# Fitting a nanobody to a lupin cupin domain

How do you bind a surface where oily side chains sit right beside charged ones? Covering the first kind is usually rewarded, while burying the second without a partner is costly. That was the problem posed by a patch of helix, strand and loop on our target, the (S)-ureidoglycine aminohydrolase cupin domain-containing protein from Lupinus. Every structure and binding effect here was computed, and none was measured.

The target sequence: MTISEINGVMIETQPPQSKLEMVGIKNWGVWESAPVKFTKTFTQAQVTAYIVEGKFNFTVEGNAETIELGVGDMANFPIDSIVTFDIIQPLKIRYLVEN

The starting nanobody: QVQLQESGGGLVQAGGSLRLSCAASGTTSGISIMGWYRQAPGKERELVAGISSGGRTNYADSVKSRFTISRDNAKNTVYLQMNSLKPEDTAVYYCAAHSDLGFDNHYWGQGTQVTVSS

Predicted complex (target, then binder):
């Protein structure tokens, strides 16, 4: 388990089950996507994503580092972040939107 | 190390209310979420409610609208207000905290008994 940050994006690899339970993961939304590359600007809400299936890479504007996340990983994308996602395997996530 | 101290349990008649408290002490700066679990005789422990350091709450469906979790940041204390109590709410209630720092990431209190009689 590792917690890190890049330009405000918080990354937690393999959070323990106790944390997932306490954040209420089973009540989060579900989103699925085929492999695709796109850029999203988080203008009105932060989003936390937990990967159930698949994997993606992302790059945060202002930093050259590419981060790969896969099953069991979690990331929080704060308001005003600009993130390019490259979904490399069919993806299923649990997500939480917070204003 | 984080230590959690529960209080406020007891015996109450159905329809009554109780307020549980849990004070956190020690190295509390890394705590990202606190909450309450309960375990009734013969059942698995279940999450009751959680509250993040930013104040976001979540509840088990069985207690929504009857229980309210809150926190006092100055005292590092979380509360569980339990209203309209039912016999099926009878359980040992445990405070829990998750820390994003250190090697030990999850902490439990000793538990406080809540008994709801008809």
């Amino acid at each position: 388990m590792t917690i890190s940050e890049i330009n405000g994006v918080m990354i937690e690899t393999q959070p323990p089950q106790s944390k997932l339970e306490m954040v209420g993961i089973k009540n989060w939304g579900v989103w699925e996507s085929a492999p695709v590359k796109f850029t999203k600007t988080f203008t009105q809400a932060q989003v936390t994503a937990y990967i159930v299936e698949g994997k993606f890479n992302f790059t945060v504007e202002g930093n050259a580092e590419t981060i790969e996340l896969g099953v069991g990983d979690m990331a929080n994308f704060p308001i005003d972040s600009i993130v390019t996602f490259d979904i490399i395997q069919p993806l299923k996530i649990r997500y939480l939107v917070e204003n | 190390q984080v230590q959690l101290q529960e209080s406020g349990g007891g015996l109450v008649q159905a329809g009554g209310s109780l307020r549980l408290s849990c004070a956190a002490s020690g190295t509390t700066s890394g705590i990202s979420i606190m909450g309450w679990y309960r375990q009734a005789p013969g059942k698995e422990r279940e999450l009751v409610a959680g509250i993040s350091s930013g104040g976001r709450t979540n509840y088990a469906d069985s207690v929504k609208s009857r229980f309210t979790i809150s926190r006092d940041n100055a005292k590092n204390t979380v509360y569980l207000q339990m209203n309209s109590l039912k016999p099926e709410d009878t359980a040992v209630y445990y405070c829990a905290a998750h820390s994003d720092l250190g090697f030990d990431n999850h902490y439990w209190g000793q538990g406080t008994q809540v008994t709801v009689s008809s």

Residues are numbered sequentially along each chain, without an antibody numbering scheme. At each step, a variant was compared with the reference, meaning the best design up to then.

## Step 1: G50D

We began in the binder's CDR2, where G50 grazed target M22. With G50D, the binder was predicted to underperform the reference, and no reliable pose emerged. Aspartate probably put a charge against the oily methionine, where glycine had left room.

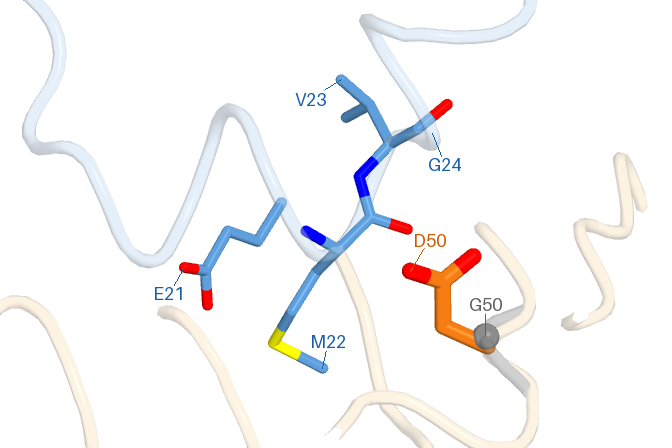
G50D laid onto the earlier pose near target E21, M22, V23 and G24, with the old side chain gray, the new one orange and target residues blue. Dashes in these pictures mark polar contacts in a single prediction; a bond that most other predictions lack is treated as absent in the text.

## Step 2: G35Y

Binder G35, in CDR1, also lay at the edge of target M22. The G35Y substitution was predicted to lower affinity. The complex could not be modelled with confidence, perhaps because a tyrosine ring claimed space that the target's helix needed.

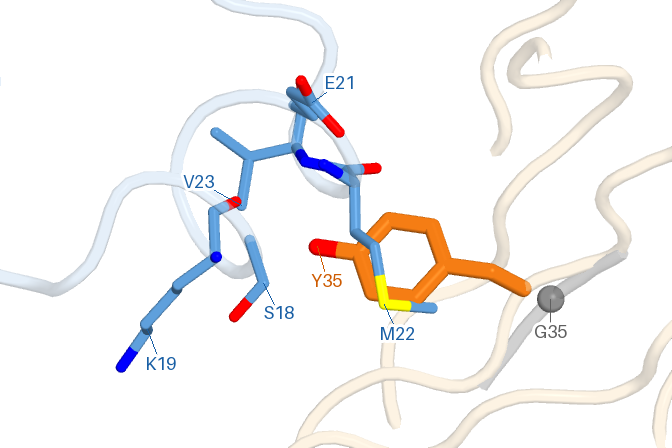
G35Y laid onto the earlier pose near target S18, K19, E21, M22 and V23.

## Step 3: R56F and H98G

In CDR2, R56 rested on target L96 and E98 and formed a salt bridge with the glutamate. In CDR3, the binder's H98 lay against target P16 and K19. With R56F and H98G together, predicted target engagement fell, leaving no trustworthy pose. Phenylalanine cannot pair with a charge and glycine offers no side chain to pack, so either could have been responsible.

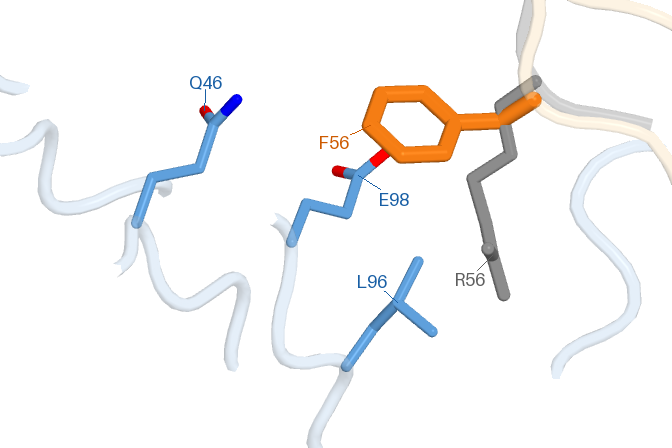
R56F laid onto the earlier pose near target Q46, L96 and E98.

## Step 4: H98R

Next, H98R alone replaced the binder ring that sat against target P16 and K19. The modelled interaction lost strength against the reference, and its geometry was uncertain. A long, positive arginine may have fitted poorly beside the lysine, in a place that suited a compact ring.

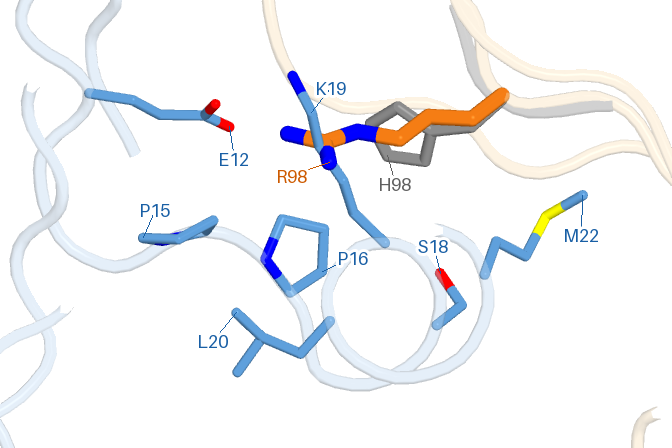
H98R laid onto the earlier pose, with target residues including E12, P16, K19 and M22.

## Step 5: I33V and N105R

Binder I33, in CDR1, leaned on target M22 and V23, while N105, in CDR3, brushed target M1. With I33V and N105R, computed affinity improved, and this variant became the reference. Valine kept both hydrophobic contacts with one carbon fewer, and arginine found no steady partner. These contacts did not explain the gain, and neither substitution could be credited alone.

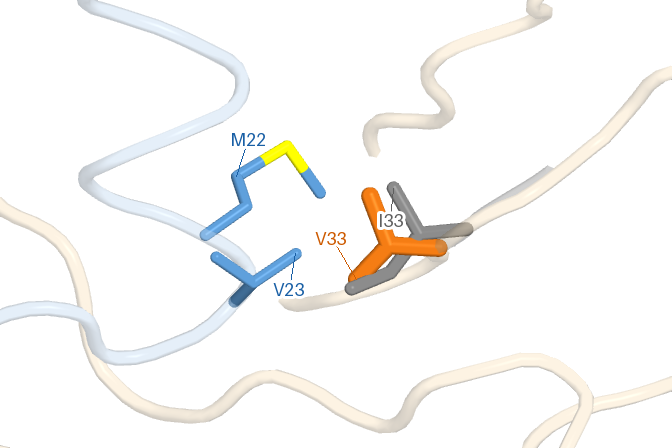
I33V beside target M22 and V23.

## Step 6: M34R and N58Y

In CDR1, M34 scarcely reached target M22. In CDR2, N58 hydrogen-bonded to that methionine's backbone and lay against target G24. Carrying M34R and N58Y, the modelled complex appeared far less stable than the reference, with no dependable pose. Tyrosine may have been too large to reproduce the backbone bond. Alternatively, since position 34 usually faces a nanobody's core, arginine may have disturbed the fold.

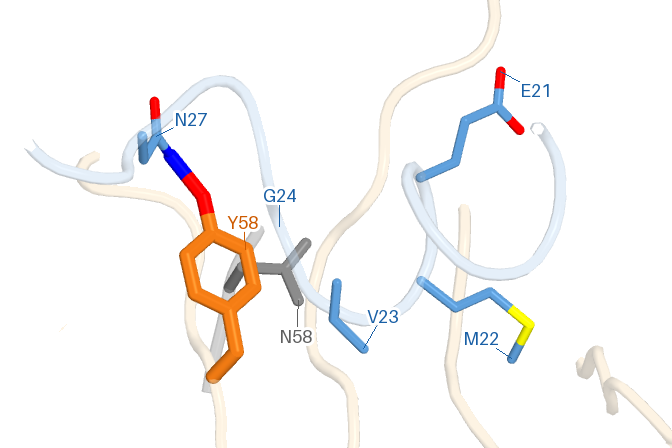
N58Y beside target E21, M22, V23, G24 and N27.

## Step 7: S32D and H106L

Binder S32, in CDR1, just reached target K19. H106, in CDR3, hydrogen-bonded to target S18 and packed against S18 and M22. With S32D and H106L, the binder was predicted to perform about like the reference, which stayed in place.

D32 formed a salt bridge with K19, though close to the like charge of target E12, while binder D100 lost both of those same interactions. L106 touched S18 without a hydrogen bond, and binder N58 traded its bond to M22 for bonds to target N27 and the E21 backbone. Gains and losses may have cancelled.

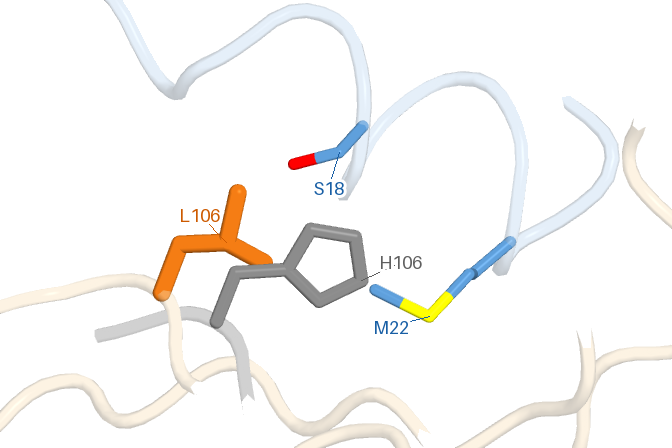
H106L beside target S18 and M22.

## Step 8: G50D

Binder G50 still skimmed target M22, and G50D was now tested in the design carrying V33 and R105. It was predicted to lower affinity sharply. Again no convincing pose formed, which supported the idea that a carboxylate was unwelcome beside this methionine.

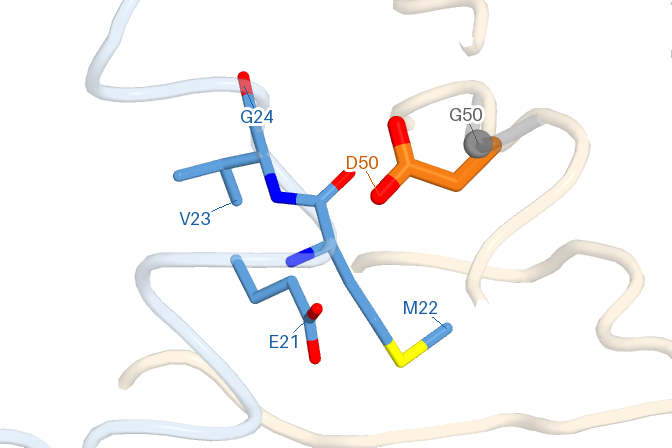
G50D laid onto the earlier pose near target E21, M22, V23 and G24.

## Step 9: V33I and D100V

Binder V33 contacted target M22 and V23. D100, in CDR3, touched target I3 and paired with K19, near the negative E12. With V33I and D100V, predicted engagement dropped far below the reference, and the pose was unresolved. Isoleucine had been accommodated in the starting design, so suspicion fell on valine, which gave up the salt bridge and perhaps added little packing. The pair could not settle that.

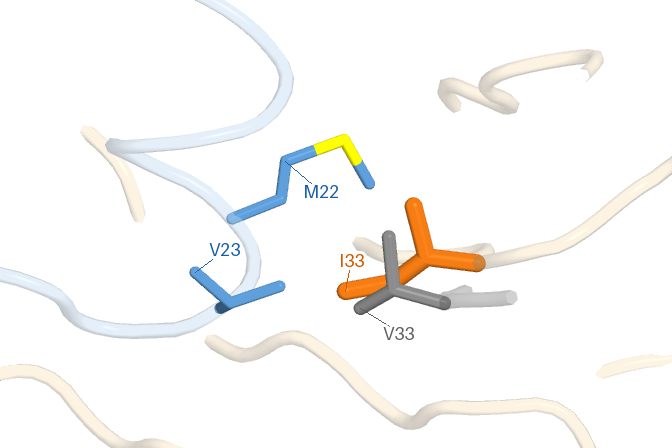
V33I beside target M22 and V23.

## Step 10: S32Y

Here S32Y replaced the binder serine that lightly touched target K19. The interaction was computed to be weaker than the reference's. Tyrosine lay along K19 and hydrogen-bonded to it, but binder D100 lost its salt bridge to that lysine and its contact with target I3. The new contacts apparently did not repay what was displaced.

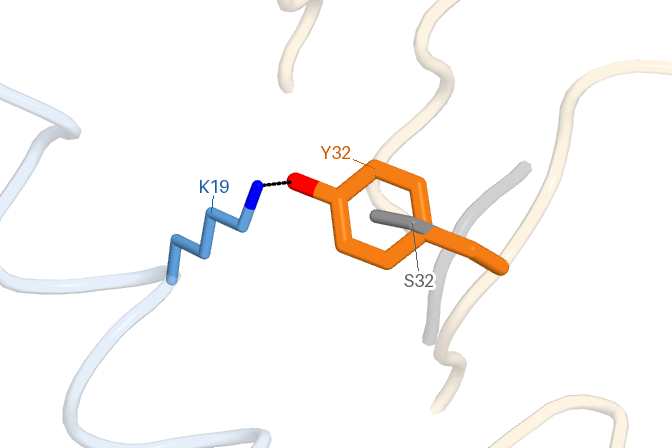
S32Y beside target K19.

## Step 11: H106N

The H106N substitution changed the binder histidine that hydrogen-bonded to target S18 and touched M22. In silico, affinity improved over the reference, and N106 was carried forward.

Asparagine kept the S18 bond, which leucine had lacked, and packed against target P16. Binder H98 gained a hydrogen bond to target E12, and N58 switched from M22 to N27 and the E21 backbone. That switch had also occurred in step 7 without a net gain, so the likelier explanation was a smaller polar residue that held S18 while letting CDR3 settle.

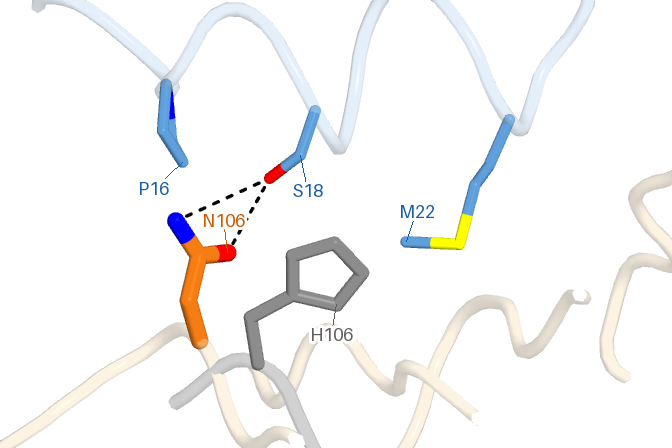
H106N beside target P16, S18 and M22.

## Step 12: S99Q

Binder S99, in CDR3, made only glancing contact with target I3. Carrying S99Q, the predicted complex appeared less stable than the reference. Glutamine found no lasting partner. Meanwhile, binder Y37 lost its hydrogen bond to the target S18 backbone, H98 lost its bond to E12, and R105 came away from I3. The longer side chain probably shifted the loop.

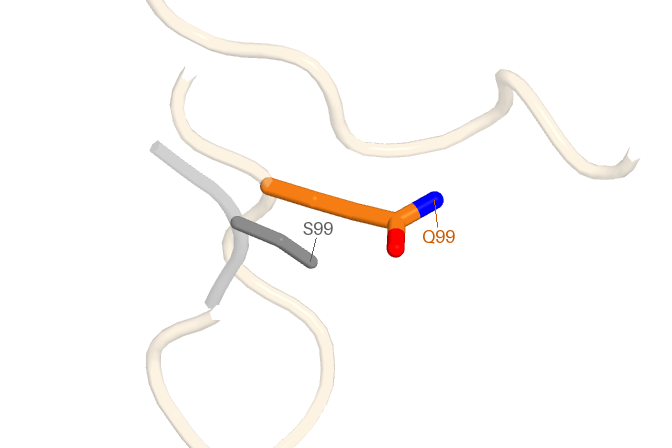
S99Q, with no target residue close enough to be drawn.

## Step 13: S52T and D100L

Binder S52, in CDR2, had no consistent target contact, while D100 still touched target I3 and sat between the charges of K19 and E12. With S52T and D100L, the binder was predicted to outperform the reference and replaced it.

T52 just reached target V23. L100 kept the I3 contact, which binder R105 lost, and shed both the salt bridge and the repulsion. Leucine may have suited I3 by reaching farther than valine, although neither was tested alone.

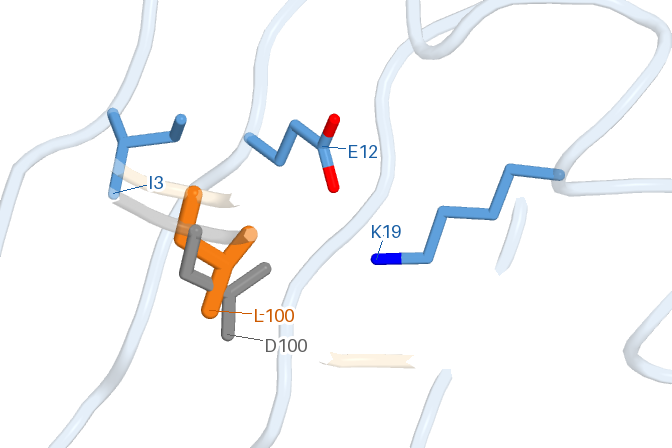
D100L beside target I3, E12 and K19.

## Step 14: L100W and R105D

Binder L100 rested on target I3. By now R105 formed a salt bridge with target E12 and hydrogen bonds to the backbone of T13 and Q14. Together, L100W and R105D were predicted to lower affinity greatly, and no credible pose remained. Aspartate would face a like charge and could not donate those bonds, while tryptophan may have crowded I3. Either could account for the loss.

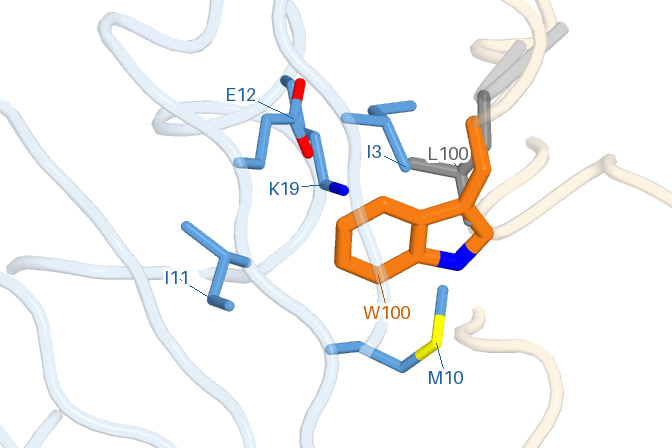
L100W beside target I3, M10, I11, E12 and K19.

## Step 15: S32D

Binder S32 was still on the fringe of target K19 when S32D was tested alone. Predicted engagement rose, making this the new reference. D32 formed a salt bridge with K19, again near target E12. In step 7 it had merely taken over from binder D100. With leucine now at 100, the bridge was a net addition, which probably explained the benefit.

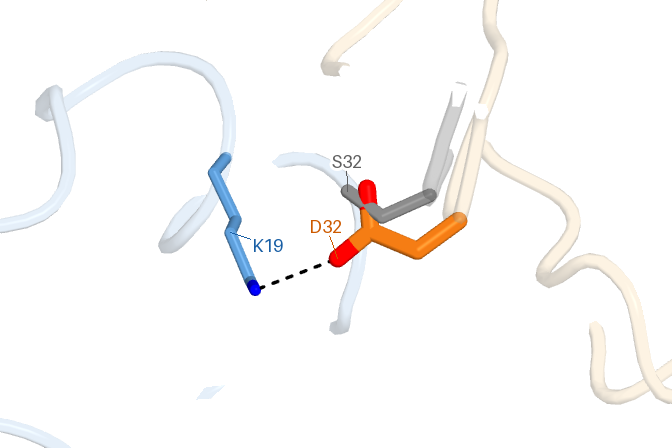
S32D beside target K19.

## Step 16: D32G and L100Y

Binder D32 paired with target K19, and L100 lay against target I3. With D32G and L100Y, the modelled interaction was far weaker than the reference's. Glycine made no stable contact. Tyrosine touched both I3 and target M10, but binder R105 lost its backbone bonds to T13 and Q14. The missing salt bridge and a loop displaced by the ring could both have contributed.

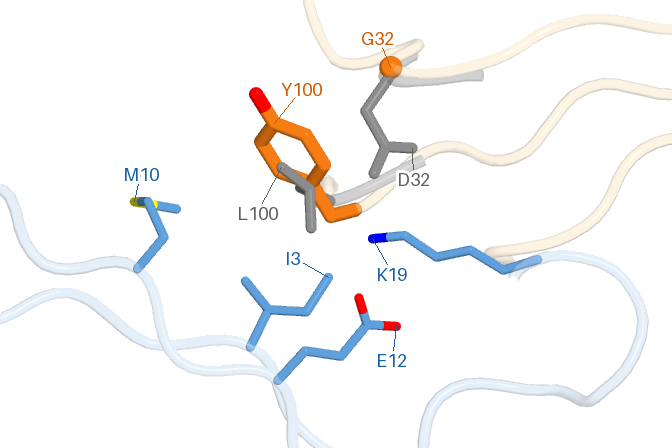
L100Y and D32G beside target I3, M10, E12 and K19.

## The resulting design

The best design came from step 15 and carried S32D, I33V, S52T, D100L, N105R and H106N. It was predicted to bind far better than the start, with a confidently modelled interface.

Its sequence: QVQLQESGGGLVQAGGSLRLSCAASGTTSGIDVMGWYRQAPGKERELVAGITSGGRTNYADSVKSRFTISRDNAKNTVYLQMNSLKPEDTAVYYCAAHSLLGFDRNYWGQGTQVTVSS

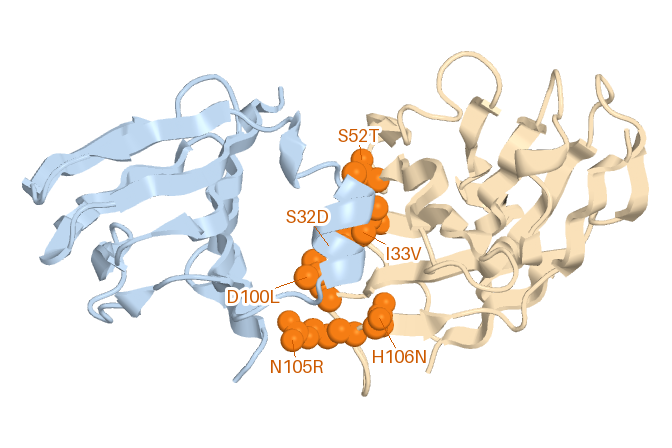
The whole final complex, with the target pale blue, the binder pale orange and side chains that differ from the start as orange spheres.

## What this target wants

The predictions favored a close, uncharged seat for target M22, made by binder V33, Y37, L47 and A96, with glycine left at 35 and 50. Around it they favored precise hydrogen bonding: binder Y37 to target S18 and E21, N58 to N27 and the E21 backbone, and a small polar residue at 106 to S18. Binder W108 also packed against S18, and R56 against target L96.

Among the charges, the favored arrangement gave each one a partner. An aspartate at binder position 32 met target K19, while R105 and H98 met target E12, with the arginine also holding the T13 and Q14 backbone. That left position 100 to cover target I3 with a leucine.

The predictions disfavored an acid at binder position 50, tyrosine at 32 or 35, arginine at 98 and glutamine at 99. Aromatics at 100 and charge reversal at 105 also looked risky, though they were only tested in pairs. A new contact was worth judging by what it cost its neighbours.